# Variants of a minibinder against the toxin RelE

The target was the addiction module toxin RelE from Alcaligenaceae.

Target sequence: MVRIFKTRYFSRWALKAGIQDKAPTQAIDEMVLGLSDANLGGGVFKKRLPAPGRGKRGGFRTLIATRSKQHYFFVFGFEKSKRDNITMTELHALQALATELLSLTEYQIIEAVDDGAIQEIIHDTENKKRYS

Starting binder sequence: MTENEKKAEEMYKEFKKEALKAYKKYKKFGLSREEIFGKSIKDALGAVDRKDGRFFLKLLDDMEKKGIDPFEEMEKAFEEIVKEYKEETGEEDD

Predicted complex (target, then binder):
Amino acid sequence: MVRIFKTRYFSRWALKAGIQDKAPTQAIDEMVLGLSDANLGGGVFKKRLPAPGRGKRGGFRTLIATRSKQHYFFVFGFEKSKRDNITMTELHALQALATELLSLTEYQIIEAVDDGAIQEIIHDTENKKRYS
Amino acid sequence: MTENEKKAEEMYKEFKKEALKAYKKYKKFGLSREEIFGKSIKDALGAVDRKDGRFFLKLLDDMEKKGIDPFEEMEKAFEEIVKEYKEETGEEDD
């Protein structure tokens, strides 16, 4: 069963970019089927999201932390038209963040959701009571 | 100063210490400046995270609430650390 989260940092960027949770959810569905864009190491993957009115060639790039393919954390995003790629500093910092996020216990995830540091995208999951 | 502010200041001091330690290690390997900086920041964040398991997530959250880009701030902090080190040792690597 797949659980999808956004950091507050990603959530703010996505809001400004006009990205609704349907796009992250669809991206994870694709990754589960083996349709990822790049493995950047350290549990960090790059995944394209389409811009409104455009296909996947343009639009947005997001970075996702996952190891078990059961928990996916969106941690960063950028618009391709505004920058070509993330910096090496950003990549290495995001790999450190991925290690932290992927090491969280379930209680720590609940606490992080409760204080707003991460937000779960609810997508037809049977474990909804864990988030009360 | 609150306990949370004291803890944050202590973790930043630890970050600086570990970042400089990593910089000294990585500068020996013929890596690009960008790779040295990135790897050093990653090592420093990892070291602090082992002491405070949600440090980076909390830092990211705090910076976002203030409208500050956390990646830019970490890079600036590291640049200052390296600059200070170079001034102390006389190192040049233009």
């Amino acid at each position: 069963m797949v659980r999808i989260f956004k950091t507050r940092y990603f959530s703010r960027w996505a809001l400004k970019a006009g990205i609704q949770d349907k796009a992250p959810t669809q991206a994870i569905d694709e990754m589960v089927l083996g349709l990822s864009d790049a493995n950047l190491g350290g549990g960090v993957f790059k995944k394209r999201l389409p811009a409104p009115g455009r296909g996947k060639r343009g639009g947005f790039r997001t970075l996702i932390a996952t190891r078990s393919k059961q928990h996916y954390f969106f941690v960063f995003g950028f618009e391709k038209s505004k920058r070509d790629n993330i910096t090496m500093t950003e990549l290495h910092a995001l790999q450190a963040l991925a290690t932290e996020l992927l090491s969280l216990t379930e209680y720590q995830i609940i606490e992080a959701v409760d204080d707003g540091a991460i937000q779960e995208i609810i997508h037809d999951t049977e474990n909804k009571k864990r988030y009360s | 100063m609150t306990e949370n502010e004291k803890k944050a200041e202590e973790m930043y001091k630890e970050f600086k210490k570990e970042a400089l330690k990593a910089y000294k290690k990585y500068k020996k390997f013929g890596l690009s400046r960008e790779e040295i900086f990135g790897k050093s920041i990653k090592d420093a964040l990892g070291a602090v995270d082992r002491k405070d398991g949600r440090f980076f997530l909390k830092l990211l959250d705090d910076m976002e609430k203030k409208g500050i880009d956390p990646f830019e701030e970490m890079e600036k902090a590291f640049e200052e650390i390296v600059k200070e080190y170079k001034e102390e040792t006389g190192e040049e690597d233009d």

All structures and binding effects described here were computed rather than measured, and they may be mistaken.

## Binder helices 2 and 3

In trial 1, the binder with L60M was predicted to match the starting design, which remained the template (the best design so far, on which each mutation was made). In helix 3, leucine had rested against target Y9. Methionine kept that contact and also reached target L97, and binder F55 gained a backbone hydrogen bond to target E100, but these additions brought no evident benefit.

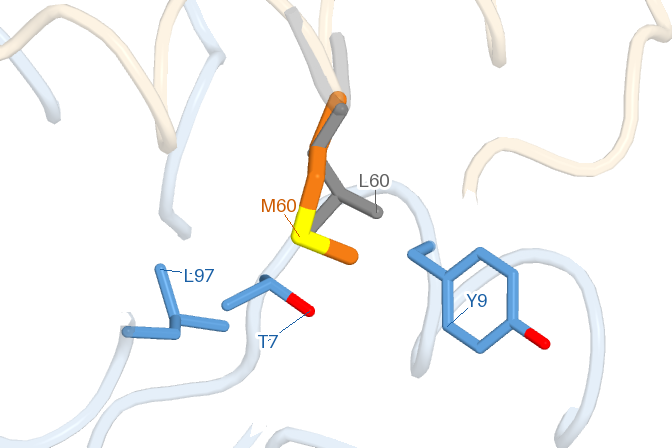
L60M beside target T7, Y9 and L97, with the old side chain in gray, the new one in orange and target residues in blue. These views use one predicted model apiece and draw its polar contacts as dashes; some don't hold up in repeat predictions, and the text doesn't count them.

Trial 2 introduced F37K, and predicted affinity for the target improved, so the mutation was carried forward. The helix 2 phenylalanine had made no consistent target contact, and lysine only grazed target T89, while binder F56 lost its contact with target A96. Replacing a hydrophobic ring that the interface did not use may have been favorable, but the contacts did not explain the gain.

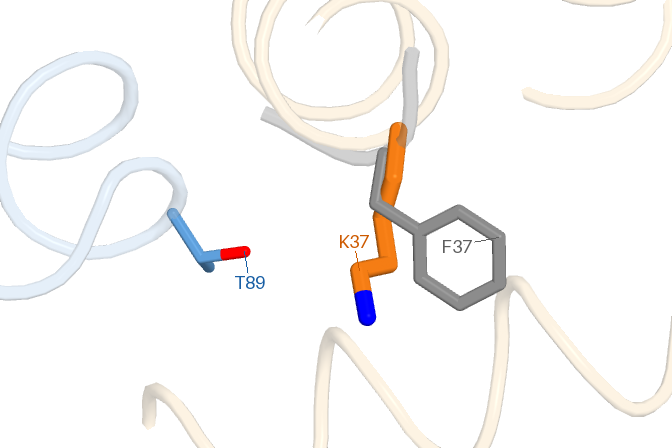
F37K shown with target T89.

In trial 3, the D49A change seemed to hurt modelled binding and was dropped. The helix 2 aspartate lay against target E100 despite their like charges. Alanine kept the contact without the repulsion, and binder R50 formed a salt bridge to that glutamate. However, binder K42 lost its hydrogen bond to target Q95, and binder F56 and L57 came away from target A93 and L101, respectively. These losses may have outweighed the electrostatic relief.

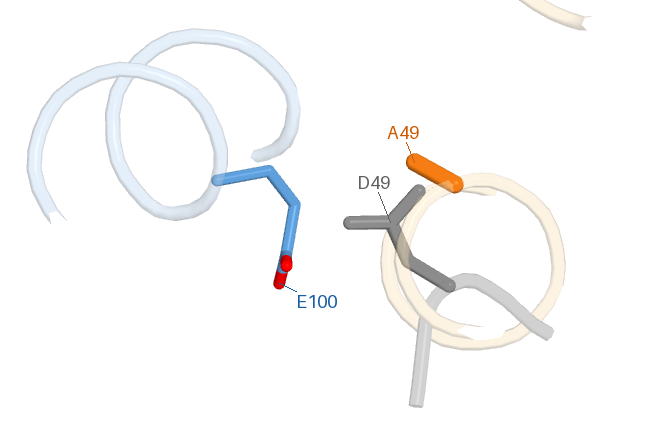
D49A shown with target E100.

The binder with K42I, in trial 4, was predicted to fall far short of the template. From helix 2, lysine had lain along target H92 and Q95 and hydrogen-bonded to the latter, whereas isoleucine only brushed target H92 and A96. A short, branched side chain with no donor group probably could replace neither the reach nor the polar tip of lysine.

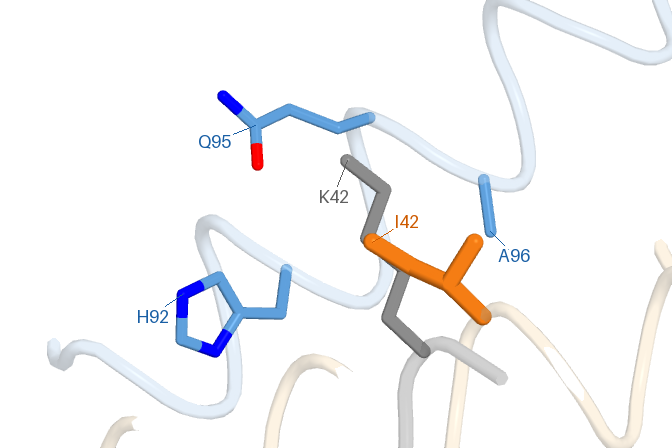
K42I near target H92, Q95 and A96.

Trial 5 tested G38Q, and computed affinity worsened sharply. The helix 2 glycine had made only marginal contact with target T89 and H92. Glutamine packed against target M88 and formed hydrogen bonds with target T89, including its backbone. Further along the helix, however, binder K42 lost its hydrogen bond to target Q95, and binder L45 and D49 lost their packing with target A96 and E100, respectively. The new local bonds may have come at the expense of the rest of the helix.

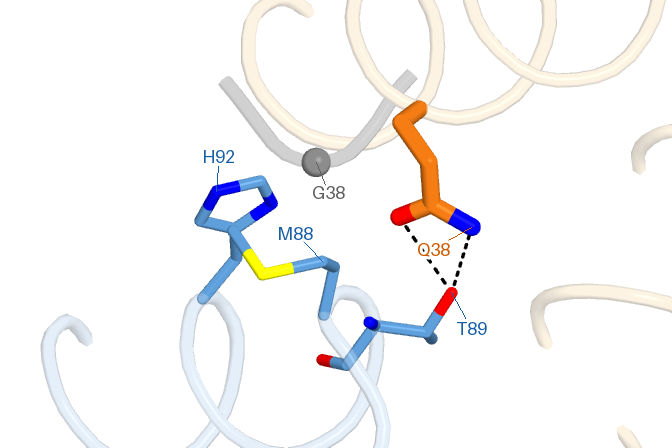
G38Q near target M88, T89 and H92.

## Binder helix 4, the loop after helix 2, and position 38

In trial 6, the F71R change seemed to do nothing to predicted binding, and the template kept phenylalanine. This helix 4 ring had contacted target F76, E90, A93 and L94. Arginine retained only target E90, now with a salt bridge, and came near the like charge of target R83. Binder E34 gained hydrogen bonds to target T87 and T89, while binder L60 and P70 lost contact with target Y9. The polar gains apparently offset the lost packing.

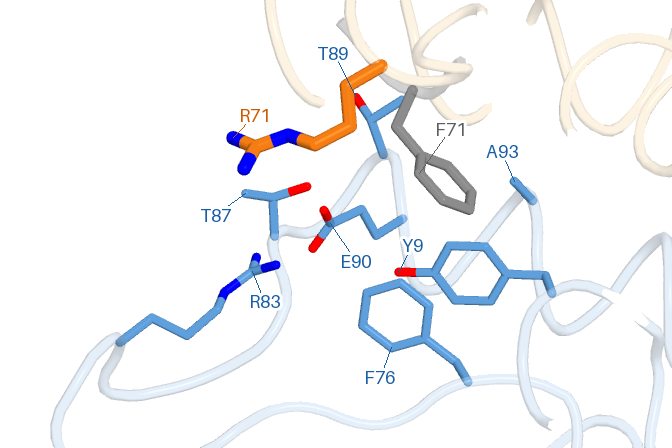
F71R among target Y9, F76, R83, T87, T89, E90 and A93.

The binder with G53E, in trial 7, was computed to bind much more weakly than the template. Glycine, in the loop between helices 2 and 3, had lightly touched target E100, whereas glutamate found no stable partner. The binder shifted on the target, losing the hydrogen bond from its K42 to target Q95 and the packing of its R54 against target A112. Repulsion from target E100 or the loss of glycine's backbone freedom could have been responsible.

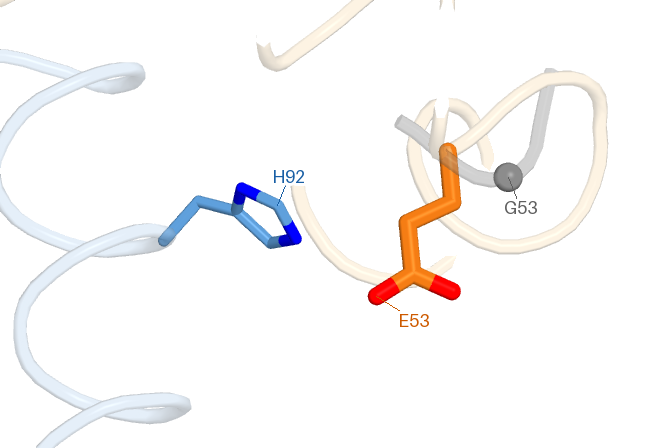
G53E shown with target H92, with the old binder superimposed on the new pose.

Trial 8 introduced G38M, and predicted affinity fell steeply. Methionine packed against target M88 and H92, where glycine had only skimmed target T89 and H92. No other contact changed, so the contacts left the loss unexplained.

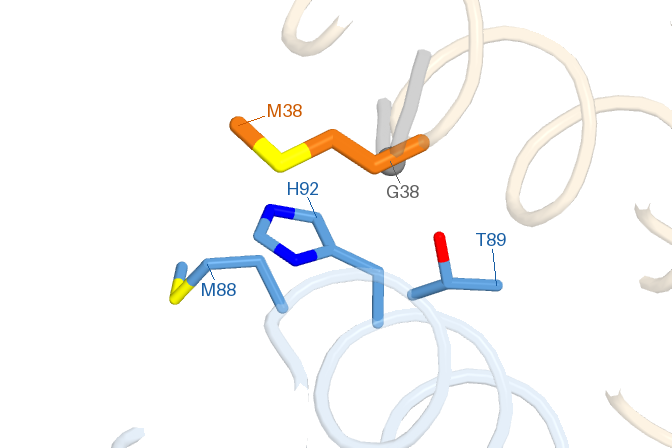
G38M near target M88, T89 and H92.

In trial 9, the G38Y change seemed to leave modelled binding about the same, and glycine was retained. Tyrosine lay across target M88, T89 and H92, covering more of the surface than glycine had. Because this large ring was tolerated, bulk alone could not account for the results with glutamine and methionine. A flat ring may have fitted here more easily than a flexible chain.

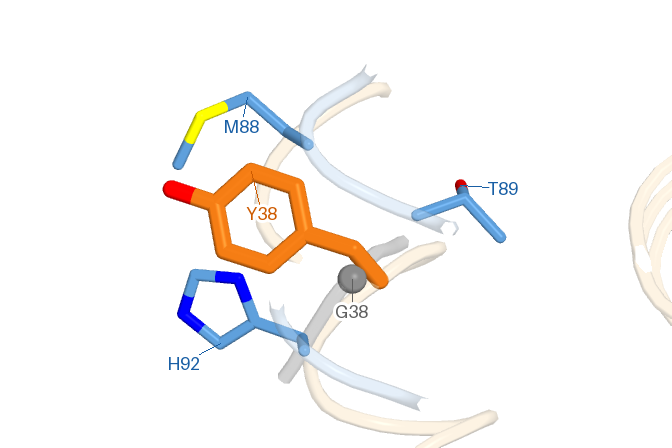
G38Y near target M88, T89 and H92.

## Binder helix 3 and the segments preceding it

The binder with E64Q, in trial 10, was predicted to outbind the template and replaced it. The helix 3 glutamate had packed against target Y9 and R12. Glutamine kept both contacts and added hydrogen bonds to target R12 and the backbone of target Y9. Binder K65 also no longer sat near the like charge of target R8. An acid might seem the natural partner for arginine, but an amide can both donate and accept hydrogen bonds, which may have suited this site better.

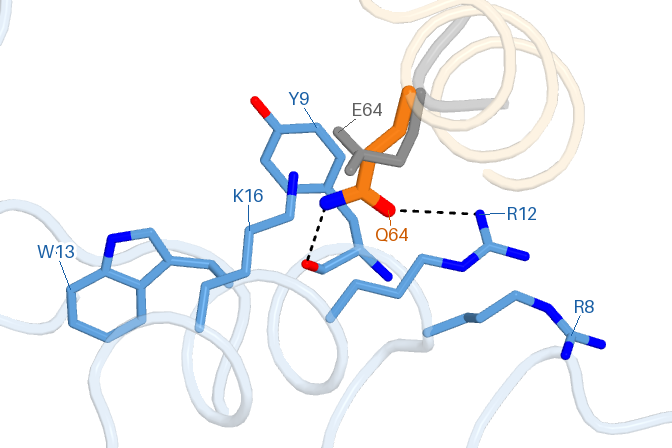
E64Q among target R8, Y9, R12, W13 and K16.

Trial 11 tested R33N, and computed affinity was maintained, leaving the template as it was. Neither arginine nor asparagine at this helix 2 position made a lasting contact with the target, which probably explained the indifference.

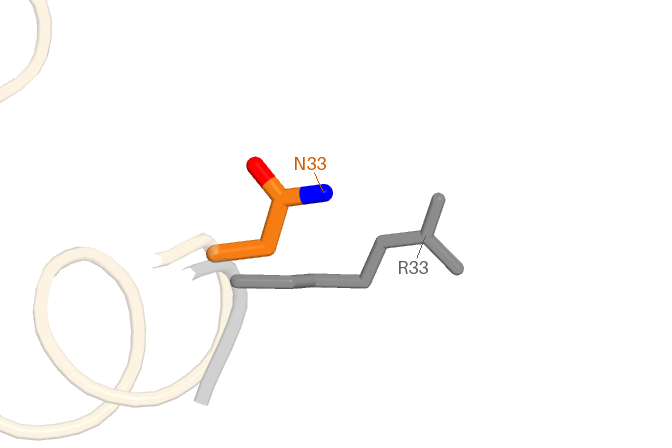
R33N, with no target residue close enough to be drawn.

In trial 12, the R54I change seemed to weaken predicted binding. From the loop before helix 3, arginine had formed a salt bridge with target D115, packed against target A112 and made a backbone hydrogen bond to target E100. Isoleucine kept only a glancing contact with target D115. A short hydrophobic group appeared poorly suited to this acidic patch.

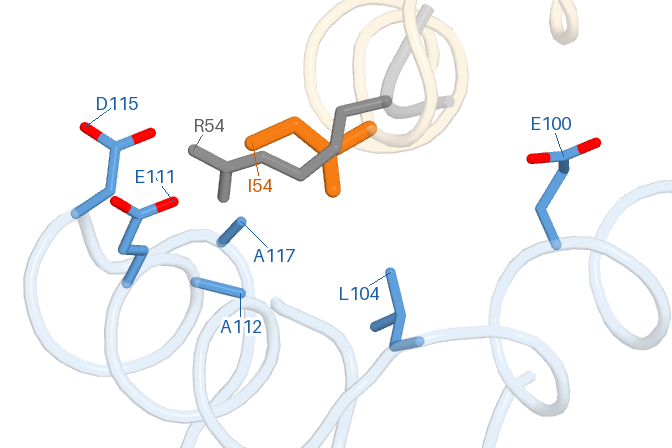
R54I among target E100, L104, E111, A112, D115 and A117.

The binder with L60N, in trial 13, was predicted to underperform the template by a wide margin. Like leucine, asparagine contacted target Y9, but binder Q64 lost its hydrogen bond to that residue's backbone, and binder K42 no longer packed against target Q95. Placing an amide in largely hydrophobic surroundings may have cost it its hydration without supplying new partners.

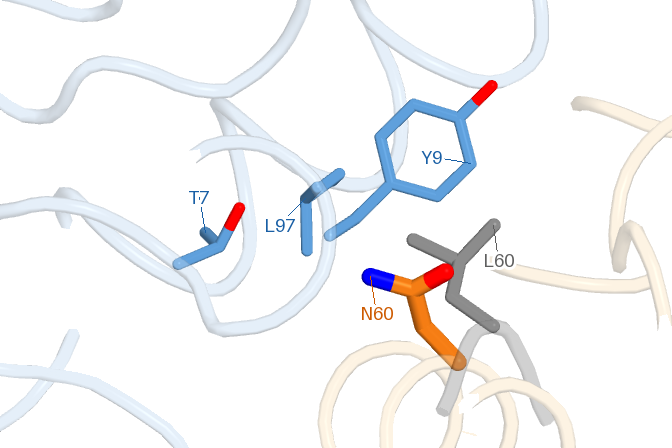
L60N beside target T7, Y9 and L97.

Trial 14 introduced L60W, and modelled affinity worsened greatly. Tryptophan gave up leucine's contact with target Y9 and lay against target A93 instead. Binder R54 also moved from target A112 and D115 to target Q108 and E111, exchanging one salt bridge for another. The indole was probably too large for the space that leucine had occupied.

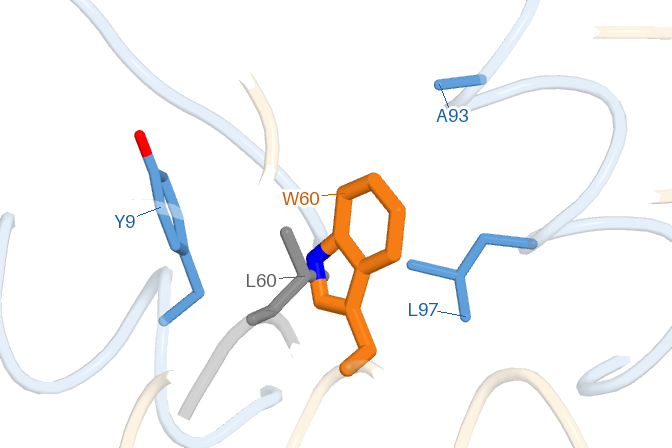
L60W beside target Y9, A93 and L97.

In trial 15, the R54Q change seemed to hurt computed binding. Glutamine came loosely within reach of target E100, Q108, E111, A112, D115 and A117, but reproduced none of arginine's firm interactions. Together with the isoleucine result, this suggested that the site favored a long, positively charged side chain and that polarity alone was insufficient.

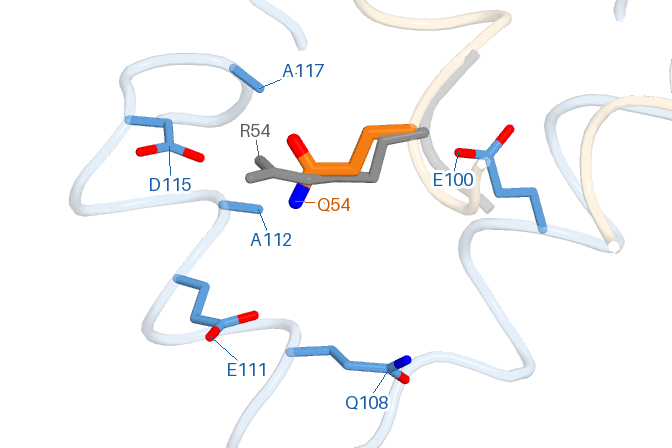
R54Q among target E100, Q108, E111, A112, D115 and A117.

In trial 16, the binder with L60M, now on the F37K+E64Q background, was predicted to outbind the template and took its place. Methionine again added target L97 to leucine's contact with target Y9. This time binder F56 and L57 gained backbone hydrogen bonds to target E100 and binder R54 reached target L104, although binder Q64 lost its bond to the target Y9 backbone. A flexible hydrophobic chain plausibly spanned this site well, but the neutral result of trial 1 suggested that its benefit depended on the rest of the binder.

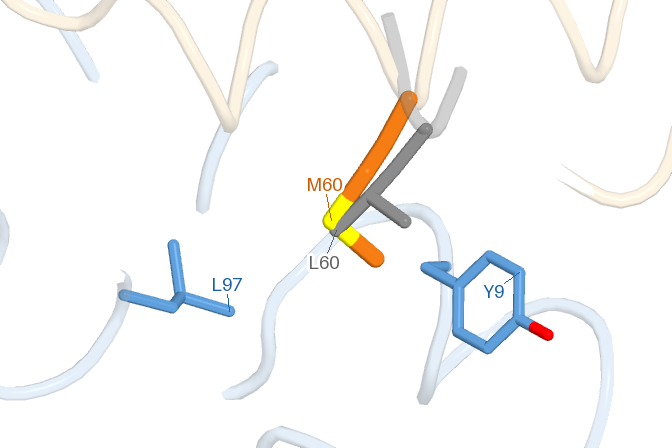
L60M beside target Y9 and L97.

Trial 17 tested F55K, and predicted affinity dropped sharply, so phenylalanine was retained. Both residues at this helix 3 position made only faint contact with target E100, and lysine formed no salt bridge with it. Binder K39 lost contact with target H92, and binder Q64 and D69 lost hydrogen bonds to target R12 and Y9, respectively. The ring may have supported the binder's own fold, although its target contacts offered no explanation.

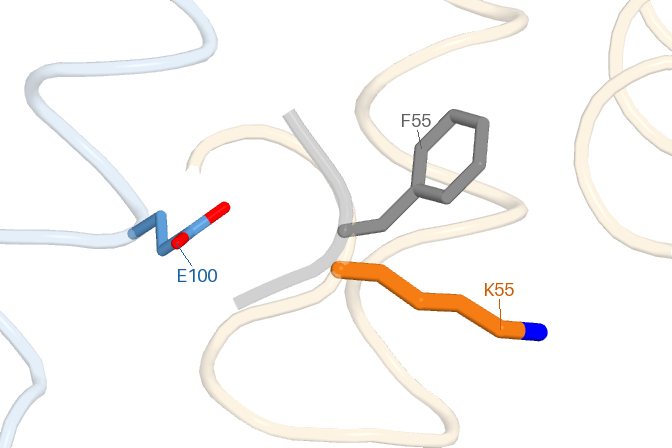
F55K shown with target E100.

## The interface as a whole

The best design overall carried F37K+L60M+E64Q. It was predicted to bind far better than the starting design, and its interface was modelled with confidence.

Final binder sequence: MTENEKKAEEMYKEFKKEALKAYKKYKKFGLSREEIKGKSIKDALGAVDRKDGRFFLKLMDDMQKKGIDPFEEMEKAFEEIVKEYKEETGEEDD

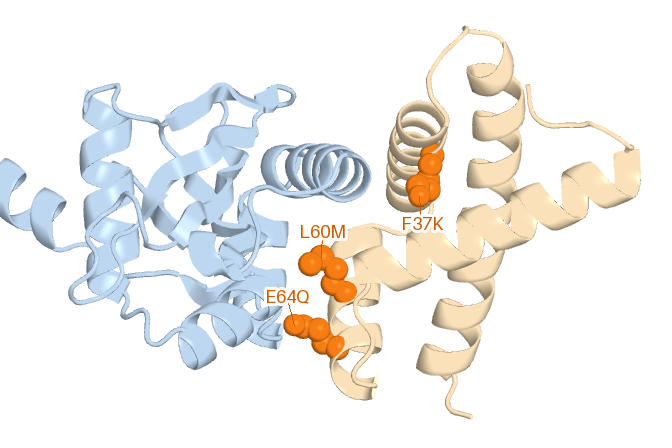
The whole final complex, with the target in pale blue, the binder in pale orange and the side chains that differ from the start as orange spheres.

The predictions favored a hydrophobic center in which binder L45, F56, L57, M60, P70 and F71 covered target Y9, F76 and the helical face bearing target A93, L94, A96, L97 and L101. Binder position 60 suited a medium-sized hydrophobic side chain, with methionine matching or exceeding leucine, while asparagine and tryptophan were strongly disfavored. Position 71 tolerated arginine without benefit.

Around this center, the predictions favored long polar side chains on the binder: lysine at 42 for target H92 and Q95, arginine at 54 for target D115, and glutamine at 64 for target Y9 and R12. Binder D61 also paired with target R8, although it was never varied. At the edge of the interface, lysine was preferred to phenylalanine at binder position 37.

The predictions also favored keeping binder D49, G53 and F55, with glycine or tyrosine at position 38 rather than glutamine or methionine. They argued against removing the charged side chains at 42 and 54, and against adding a local contact or relieving a repulsion when interactions elsewhere were lost in exchange.